# Mutating a nanobody against a DUF721 domain-containing protein

The surface this nanobody covers is mostly helical, with hydrophobic side chains lying among charged ones. It belongs to a DUF721 domain-containing protein from a Latescibacteria bacterium. All structures and outcomes here are computed, and none is measured in an assay.

Target sequence: MLRPLGELIELWASSLGIERKLSEWRACSLWEEVVGEAIARNTAVMGIQGGVLVVRVRSAPWRNELFFMKPEILEKLNHRIGRKVVRDIRFVQ

Starting nanobody: DVQLQASGGGSVQAGGSLRLSCVASQNISIFDLLGWYRQVPGSQRERVALIVGDTITYAGSVEGRFTISRDNAKNSIYLQMNNLKPEDSAVYYCRALNNNGYWGQGTQVTVSS

Structure prediction before any mutation:
């Protein structure tokens, strides 16, 4: 009896987890479209974990420039996804 | 290496205009990012206007008033500043970035009320 309710909760949670992963994958796929070719060829998306997009940058000067652009990039990514999936971007070398 | 020479600063009353120029010692077509930053003493440099590839972006505080442009034949980038306000007073630096980053020496802009 109680097992059907617990199974419905697990199925609902699994569906939310799948939707989150698909949205996170889309955030990674949208990088070049959002930042443009010039930035994209100086970066590489490493992945996203817990809403944090990890992006490798070509050099320290590029990391500094992208840090100042971060709020705008976050807004554009989430707007293109249709909901707030990306909470932060971590630029690494 | 690349040297950037900024010029065109000066004093102007609020509502006035200035045009900044930055001449590079080498071909500017090799840079993925060109632009202008500004700095008030005691603060970090802040972005004013950038050309990144084919995309131009502006800080919100200057959008509609400032226009960045480039002339590859003259190895130059420009900043046309219209409707200047006292809060635009700063040292303006040109910036060029490919694998390495380069700054010009600043040019002072002073806007009085």
């Amino acid at each position: 009896m109680l097992r059907p309710l617990g199974e419905l909760i697990e199925l609902w949670a699994s569906s939310l987890g799948i939707e989150r992963k698909l949205s996170e994958w889309r955030a990674c796929s949208l990088w070049e479209e959002v930042v443009g070719e010039a930035i994209a060829r100086n970066t590489a998306v490493m992945g996203i974990q817990g809403g944090v997009l990890v992006v490798r940058v070509r050099s320290a000067p590029w990391r500094n420039e992208l840090f100042f652009m971060k709020p705008e990039i976050l807004e554009k990514l989430n707007h293109r996804i249709g909901r707030k999936v990306v909470r932060d971007i971590r630029f690494v070398q | 290496d690349v040297q950037l020479q900024a010029s065109g600063g000066g004093s102007v009353q609020a509502g006035g205009s200035l045009r900044l120029s930055c001449v590079a010692s080498q071909n500017i077509s090799i840079f993925d990012l060109l632009g202008w930053y500004r700095q008030v003493p005691g603060s970090q440099r802040e972005r004013v206007a950038l050309i990144v590839g084919d995309t131009i972006t502006y800080a919100g505080s200057v959008e509609g008033r400032f226009t960045i442009s480039r002339d590859n034949a003259k190895n130059s980038i420009y900043l046309q500043m219209n409707n200047l306000k006292p809060e635009d007073s700063a040292v303006y630096y040109c910036r060029a970035l490919n694998n390495n980053g380069y700054w010009g020496q600043g040019t002072q802009v002073t806007v009085s009320s």

Numbering runs sequentially along each chain rather than following an antibody scheme. Each step mutates the baseline, the best design so far, and is compared with it. Mutations are always in the binder.

## Step 1: D32Y

Q: Is predicted binding to the target diminished in the D32Y variant?

A: Yes, greatly. D32, in CDR1, forms a salt bridge with target R41, hydrogen-bonds to N42 and rests against W62. Tyrosine removes the charge and adds bulk, either of which may explain why the variant cannot be placed reliably. The baseline stays.

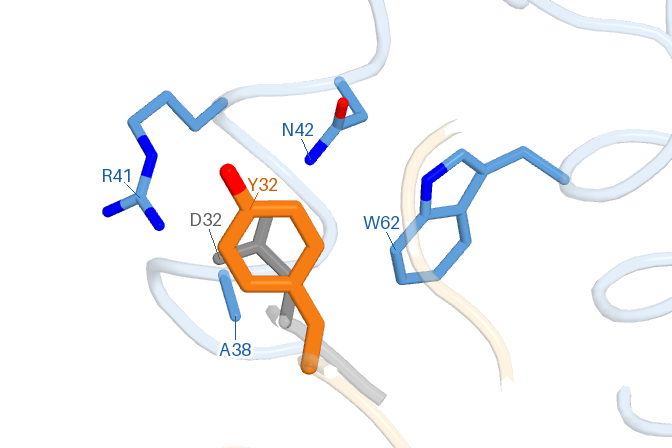
D32Y near target A38, R41, N42 and W62, with the old side chain gray, the new one orange and target residues blue. Here and below, any dashes link polar atoms that lie close in one sampled model; the description keeps to bonds found in a majority of the models.

## Step 2: G53A and R95S

Q: Do G53A and R95S together favour or disfavour predicted binding?

A: They strongly disfavour it. G53 in CDR2 grazes target A38, and R95 in CDR3 forms a salt bridge with target E65. Alanine adds a methyl group, while serine cannot supply the charge. No dependable pose emerges, and the blame cannot be divided. Both are dropped.

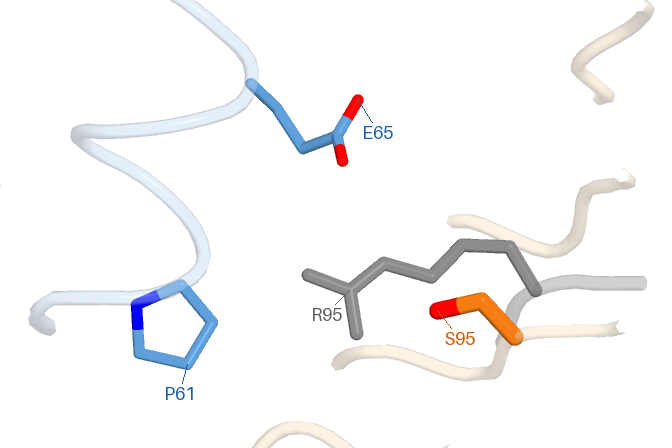
R95S with target P61 and E65.

## Step 3: L33Q

Q: Does L33Q make the binder bind better in the model?

A: No, it is predicted to bind worse. L33 in CDR1 lies against target W62 and E65. Polar glutamine is probably a poorer partner for the tryptophan ring, and the pose becomes uncertain. Leucine stays.

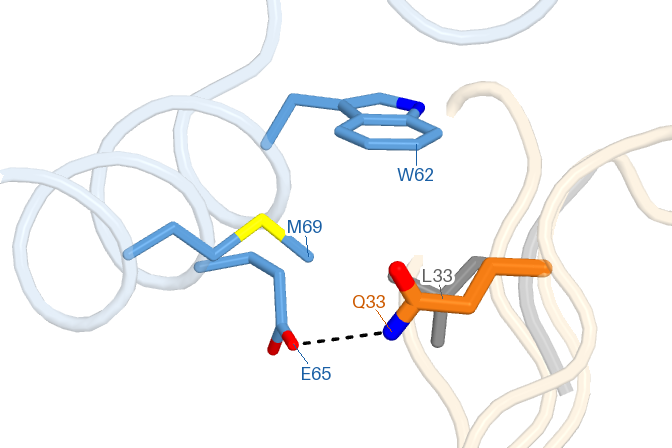
L33Q with target W62, E65 and M69.

## Step 4: L50P

Q: Is computed binding diminished in the L50P variant?

A: No, it is about the same. L50 in CDR2 only brushes target E65 and M69. Proline keeps no consistent contact, while binder R47 gains one with target M69. There seems little to lose here in this pose, but without a gain the baseline stands.

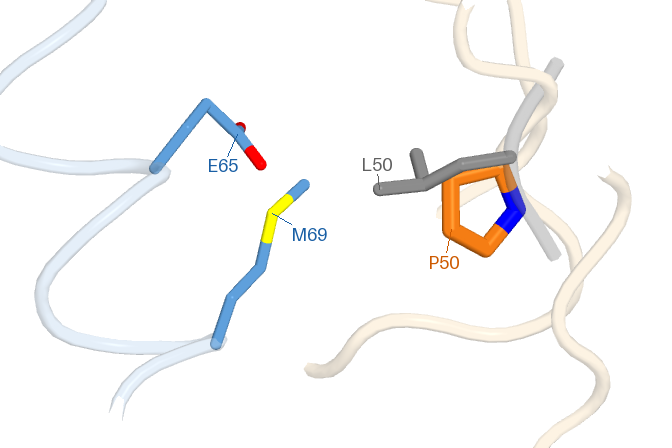
L50P with target E65 and M69.

## Step 5: D32Y and R95N

Q: Does combining D32Y with R95N favour or disfavour modelled binding?

A: It strongly disfavours it. Neutral residues replace the partners of target R41 and E65, and no trustworthy pose remains. D32Y alone already causes a large drop, so this says little about R95N. Neither is kept.

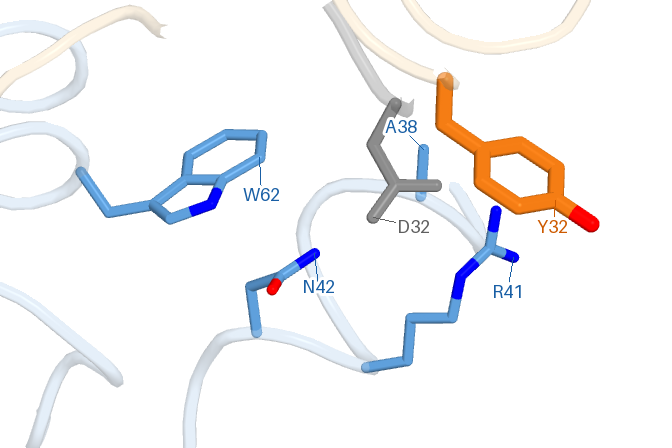
D32Y with target A38, R41, N42 and W62, the variant laid onto the earlier design's pose.

## Step 6: R95I

Q: Does R95I improve predicted binding?

A: No, it worsens it. Isoleucine cannot replace the salt bridge to target E65, and the binder's placement becomes doubtful. This single mutation suggests that the acid needs arginine's charge and reach. R95 stays.

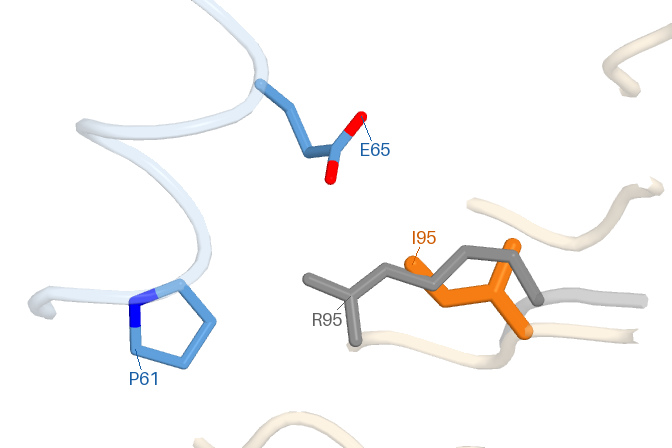
R95I with target P61 and E65.

## Step 7: N99R

Q: Is predicted binding diminished in the N99R variant?

A: No, it is enhanced. N99 in CDR3 rests against target R58, whereas R99 makes a backbone hydrogen bond with target S59. That bond may help, but it needs no positive charge, so the contacts do not fully explain the gain. N99R enters the baseline.

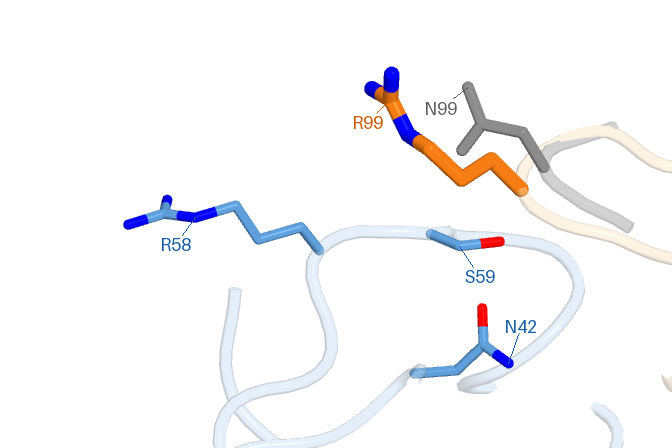
N99R with target N42, R58 and S59.

## Step 8: G53K and R95Y

Q: Do G53K and R95Y favour or disfavour computed binding?

A: Together they strongly disfavour it. Lysine puts a long chain where glycine skims target A38, and tyrosine gives up the salt bridge to target E65. Either could account for the unresolved pose. The baseline is unchanged.

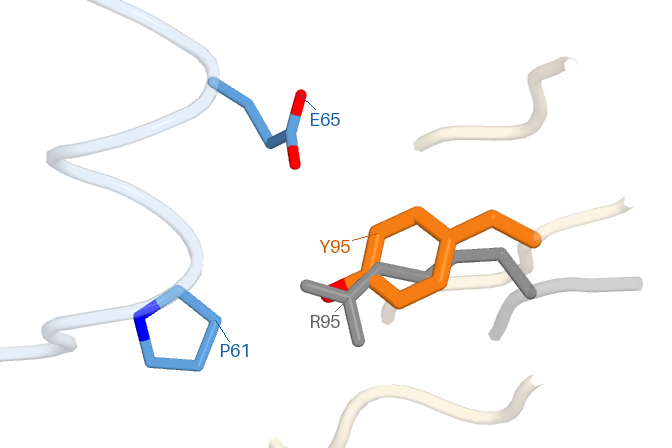
R95Y with target P61 and E65.

## Step 9: L33H

Q: Does L33H make the modelled binder bind better?

A: No, predicted binding falls sharply, with no reliable pose. Histidine puts a flat, polar ring where leucine meets target W62 and E65. As with glutamine, losing a hydrophobic fit is a plausible cause. The mutation is dropped.

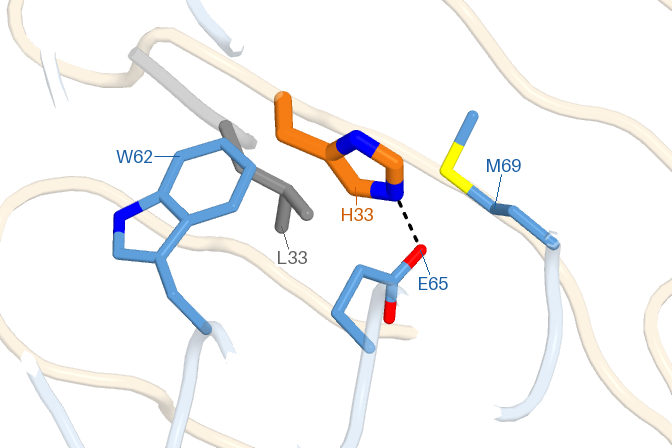
L33H with target W62, E65 and M69.

## Step 10: L33P

Q: Is computed binding diminished in the L33P variant?

A: Yes, severely, and the pose is again uncertain. Proline is nonpolar, but it is shorter than leucine and constrains the backbone. Contact with target W62 and E65 therefore seems to need leucine's shape as well as its hydrophobicity. L33 remains.

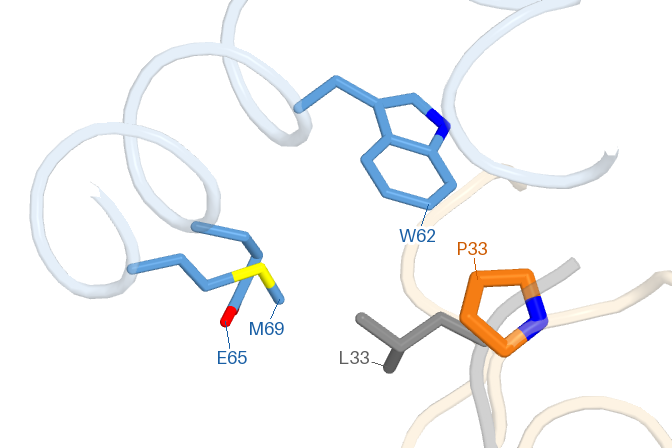
L33P with target W62, E65 and M69, the variant laid onto the earlier design's pose.

## Step 11: V52D

Q: Does V52D favour or disfavour predicted binding?

A: It strongly disfavours it. V52 in CDR2 sits against target I39. Aspartate would bring a charge into this hydrophobic contact, probably at a high cost in lost hydration, and the model finds no convincing arrangement. Valine stays.

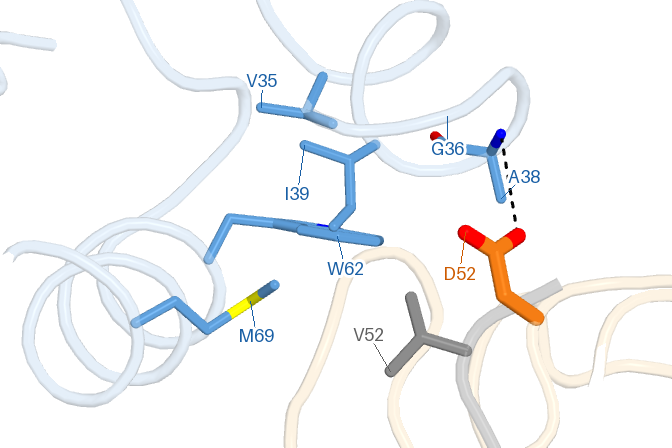
V52D with target V35, G36, A38, I39, W62 and M69.

## Step 12: G53T

Q: Does G53T raise predicted binding?

A: No, it lowers it greatly, leaving the pose in doubt. Although G53 only grazes target A38, threonine may not fit there, or CDR2 may need glycine's backbone freedom. Either reading fits the paired mutations of steps 2 and 8. Glycine is retained.

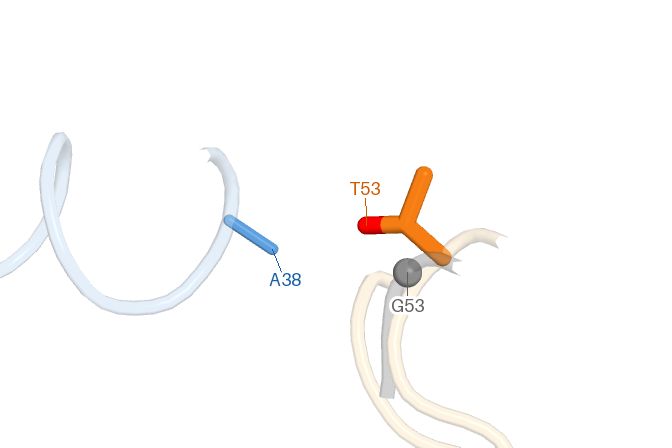
G53T with target A38.

## Step 13: L97F

Q: Is modelled binding diminished in the L97F variant?

A: Yes, greatly. L97 in CDR3 nestles against target P61 and W62. Phenylalanine is also hydrophobic, so the loss of a credible pose suggests that its larger, rigid ring fits badly. The baseline stands.

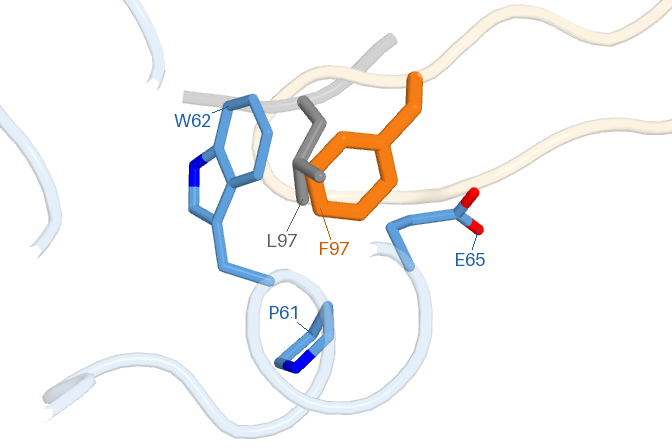
L97F with target P61, W62 and E65.

## Step 14: L97Y

Q: Does L97Y favour or disfavour computed binding?

A: It strongly disfavours it. Tyrosine offers target P61 and W62 the same ring plus a hydroxyl, and placement is again unreliable. The two aromatic results point to limited room. Leucine is kept.

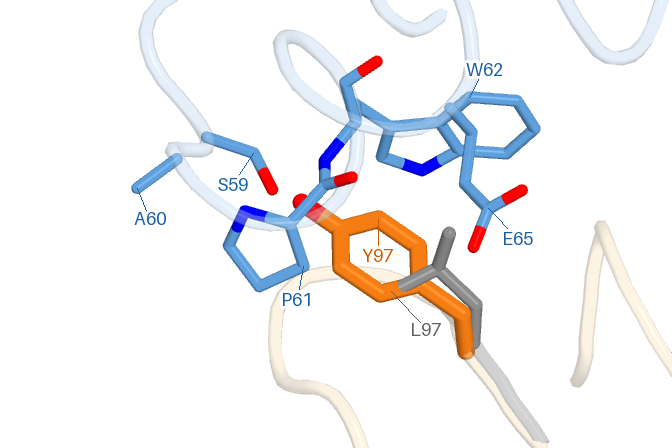
L97Y with target S59, A60, P61, W62 and E65, the variant laid onto the earlier design's pose.

## Step 15: F31R and T55M

Q: Do F31R and T55M make the binder bind better in the model?

A: Yes, predicted binding goes up. Neither F31 in CDR1 nor T55 in CDR2 has a lasting target contact. R31 forms a salt bridge with target E37 and lies against R41, despite their like charges. M55 reaches target V35, I39, M69, E72, I73 and K76, a partly hydrophobic patch that should suit its flexible, nonpolar chain.

The pose also shifts. Binder D32 loses target A38, R41 and N42, while binder R47 and L50 settle against target E65, R47 with a salt bridge. Neither mutation can take sole credit, and both join the baseline.

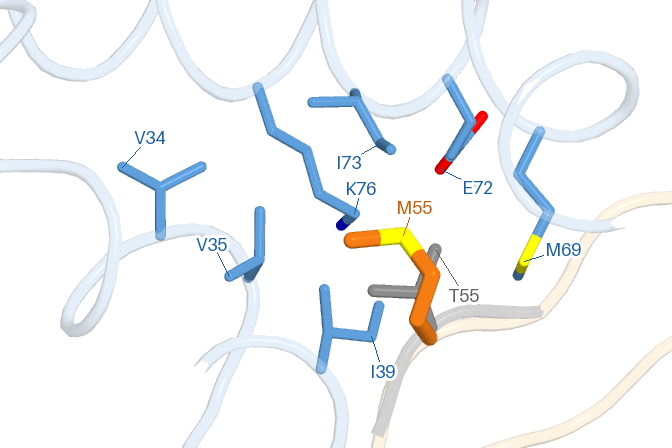
T55M with target V34, V35, I39, M69, E72, I73 and K76, the old binder laid onto the new pose.

## Step 16: R99D

Q: Is predicted binding diminished in the R99D variant?

A: No, it is enhanced. In the shifted pose R99 has no consistent partner, whereas D99 forms a salt bridge with target R58. Binder R95 regains its bridge to target E65, and binder N98 its backbone hydrogen bond with target W62. Meanwhile binder R47 packs less against target E65, and binder M55 loses target I39.

The new charge pair probably helps, although arginine's earlier gain suggests that the preference here depends on the pose. R99D enters the baseline.

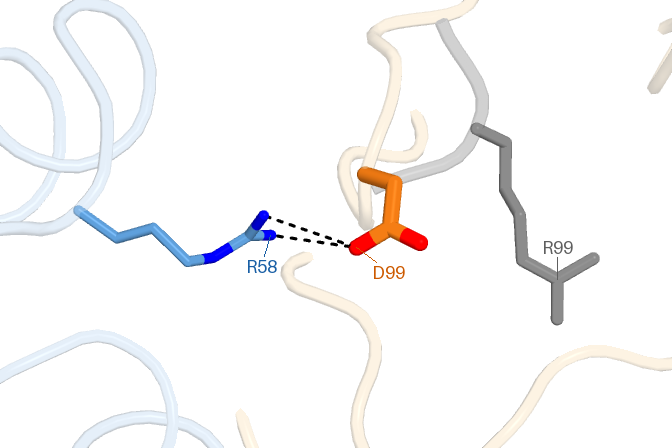
R99D with target R58, the old binder laid onto the new pose.

## Step 17: R31E

Q: Does R31E favour or disfavour modelled binding?

A: It disfavours it. The salt bridge to target E37 and the contact with R41 disappear, and E31 finds no regular partner. Binder D32 recovers a bridge to target R41 and touches W62, but this does not compensate. Pairing with E37 apparently outweighs repulsion from R41, so R31 stays.

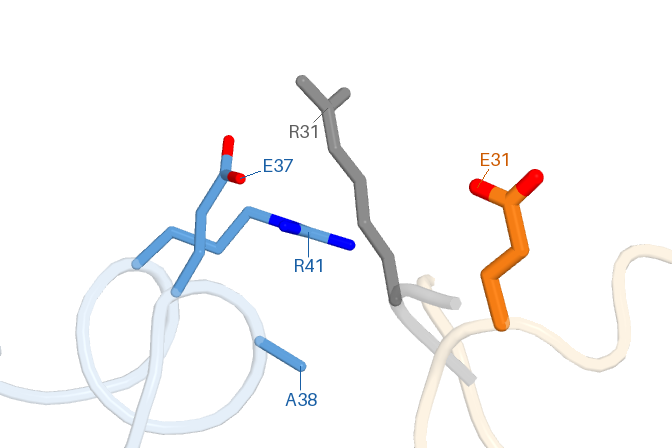
R31E with target E37, A38 and R41.

## The resulting design

The best design is that of step 16, carrying F31R, T55M and N99D relative to the start. It is predicted to bind far better than the starting nanobody, with moderate confidence in its interface.

Final sequence: DVQLQASGGGSVQAGGSLRLSCVASQNISIRDLLGWYRQVPGSQRERVALIVGDMITYAGSVEGRFTISRDNAKNSIYLQMNNLKPEDSAVYYCRALNDNGYWGQGTQVTVSS

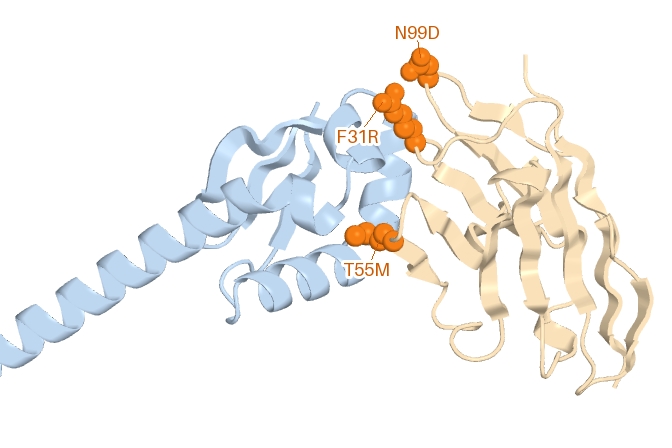
The whole final complex, with the target pale blue, the binder pale orange and side chains that differ from the start as orange spheres.

## What this target wants from a binder

The predictions favour aliphatic side chains around target W62: leucine at binder positions 33 and 97 and valine at 52, with glycine beside it at 53. Methionine at 55 extends the interface toward target V35, M69 and I73, although it is tested only alongside F31R.

They also favour matched charges: binder R31 with target E37, binder R95 with target E65, and binder D99 with target R58. Binder Y37 and R47 also engage E65, and binder N98 bonds to W62 through the backbone, but these three are never mutated. Binder L50 and T57 meet target F68 and M69 in the final pose, so the earlier tolerance of L50P may no longer hold.

The predictions argue against polar residues or proline at binder position 33, aromatic rings at 97, an acid at 31 or 52, a larger residue at 53 and loss of arginine at 95. Tyrosine at 32 is also disfavoured, at least in the starting pose.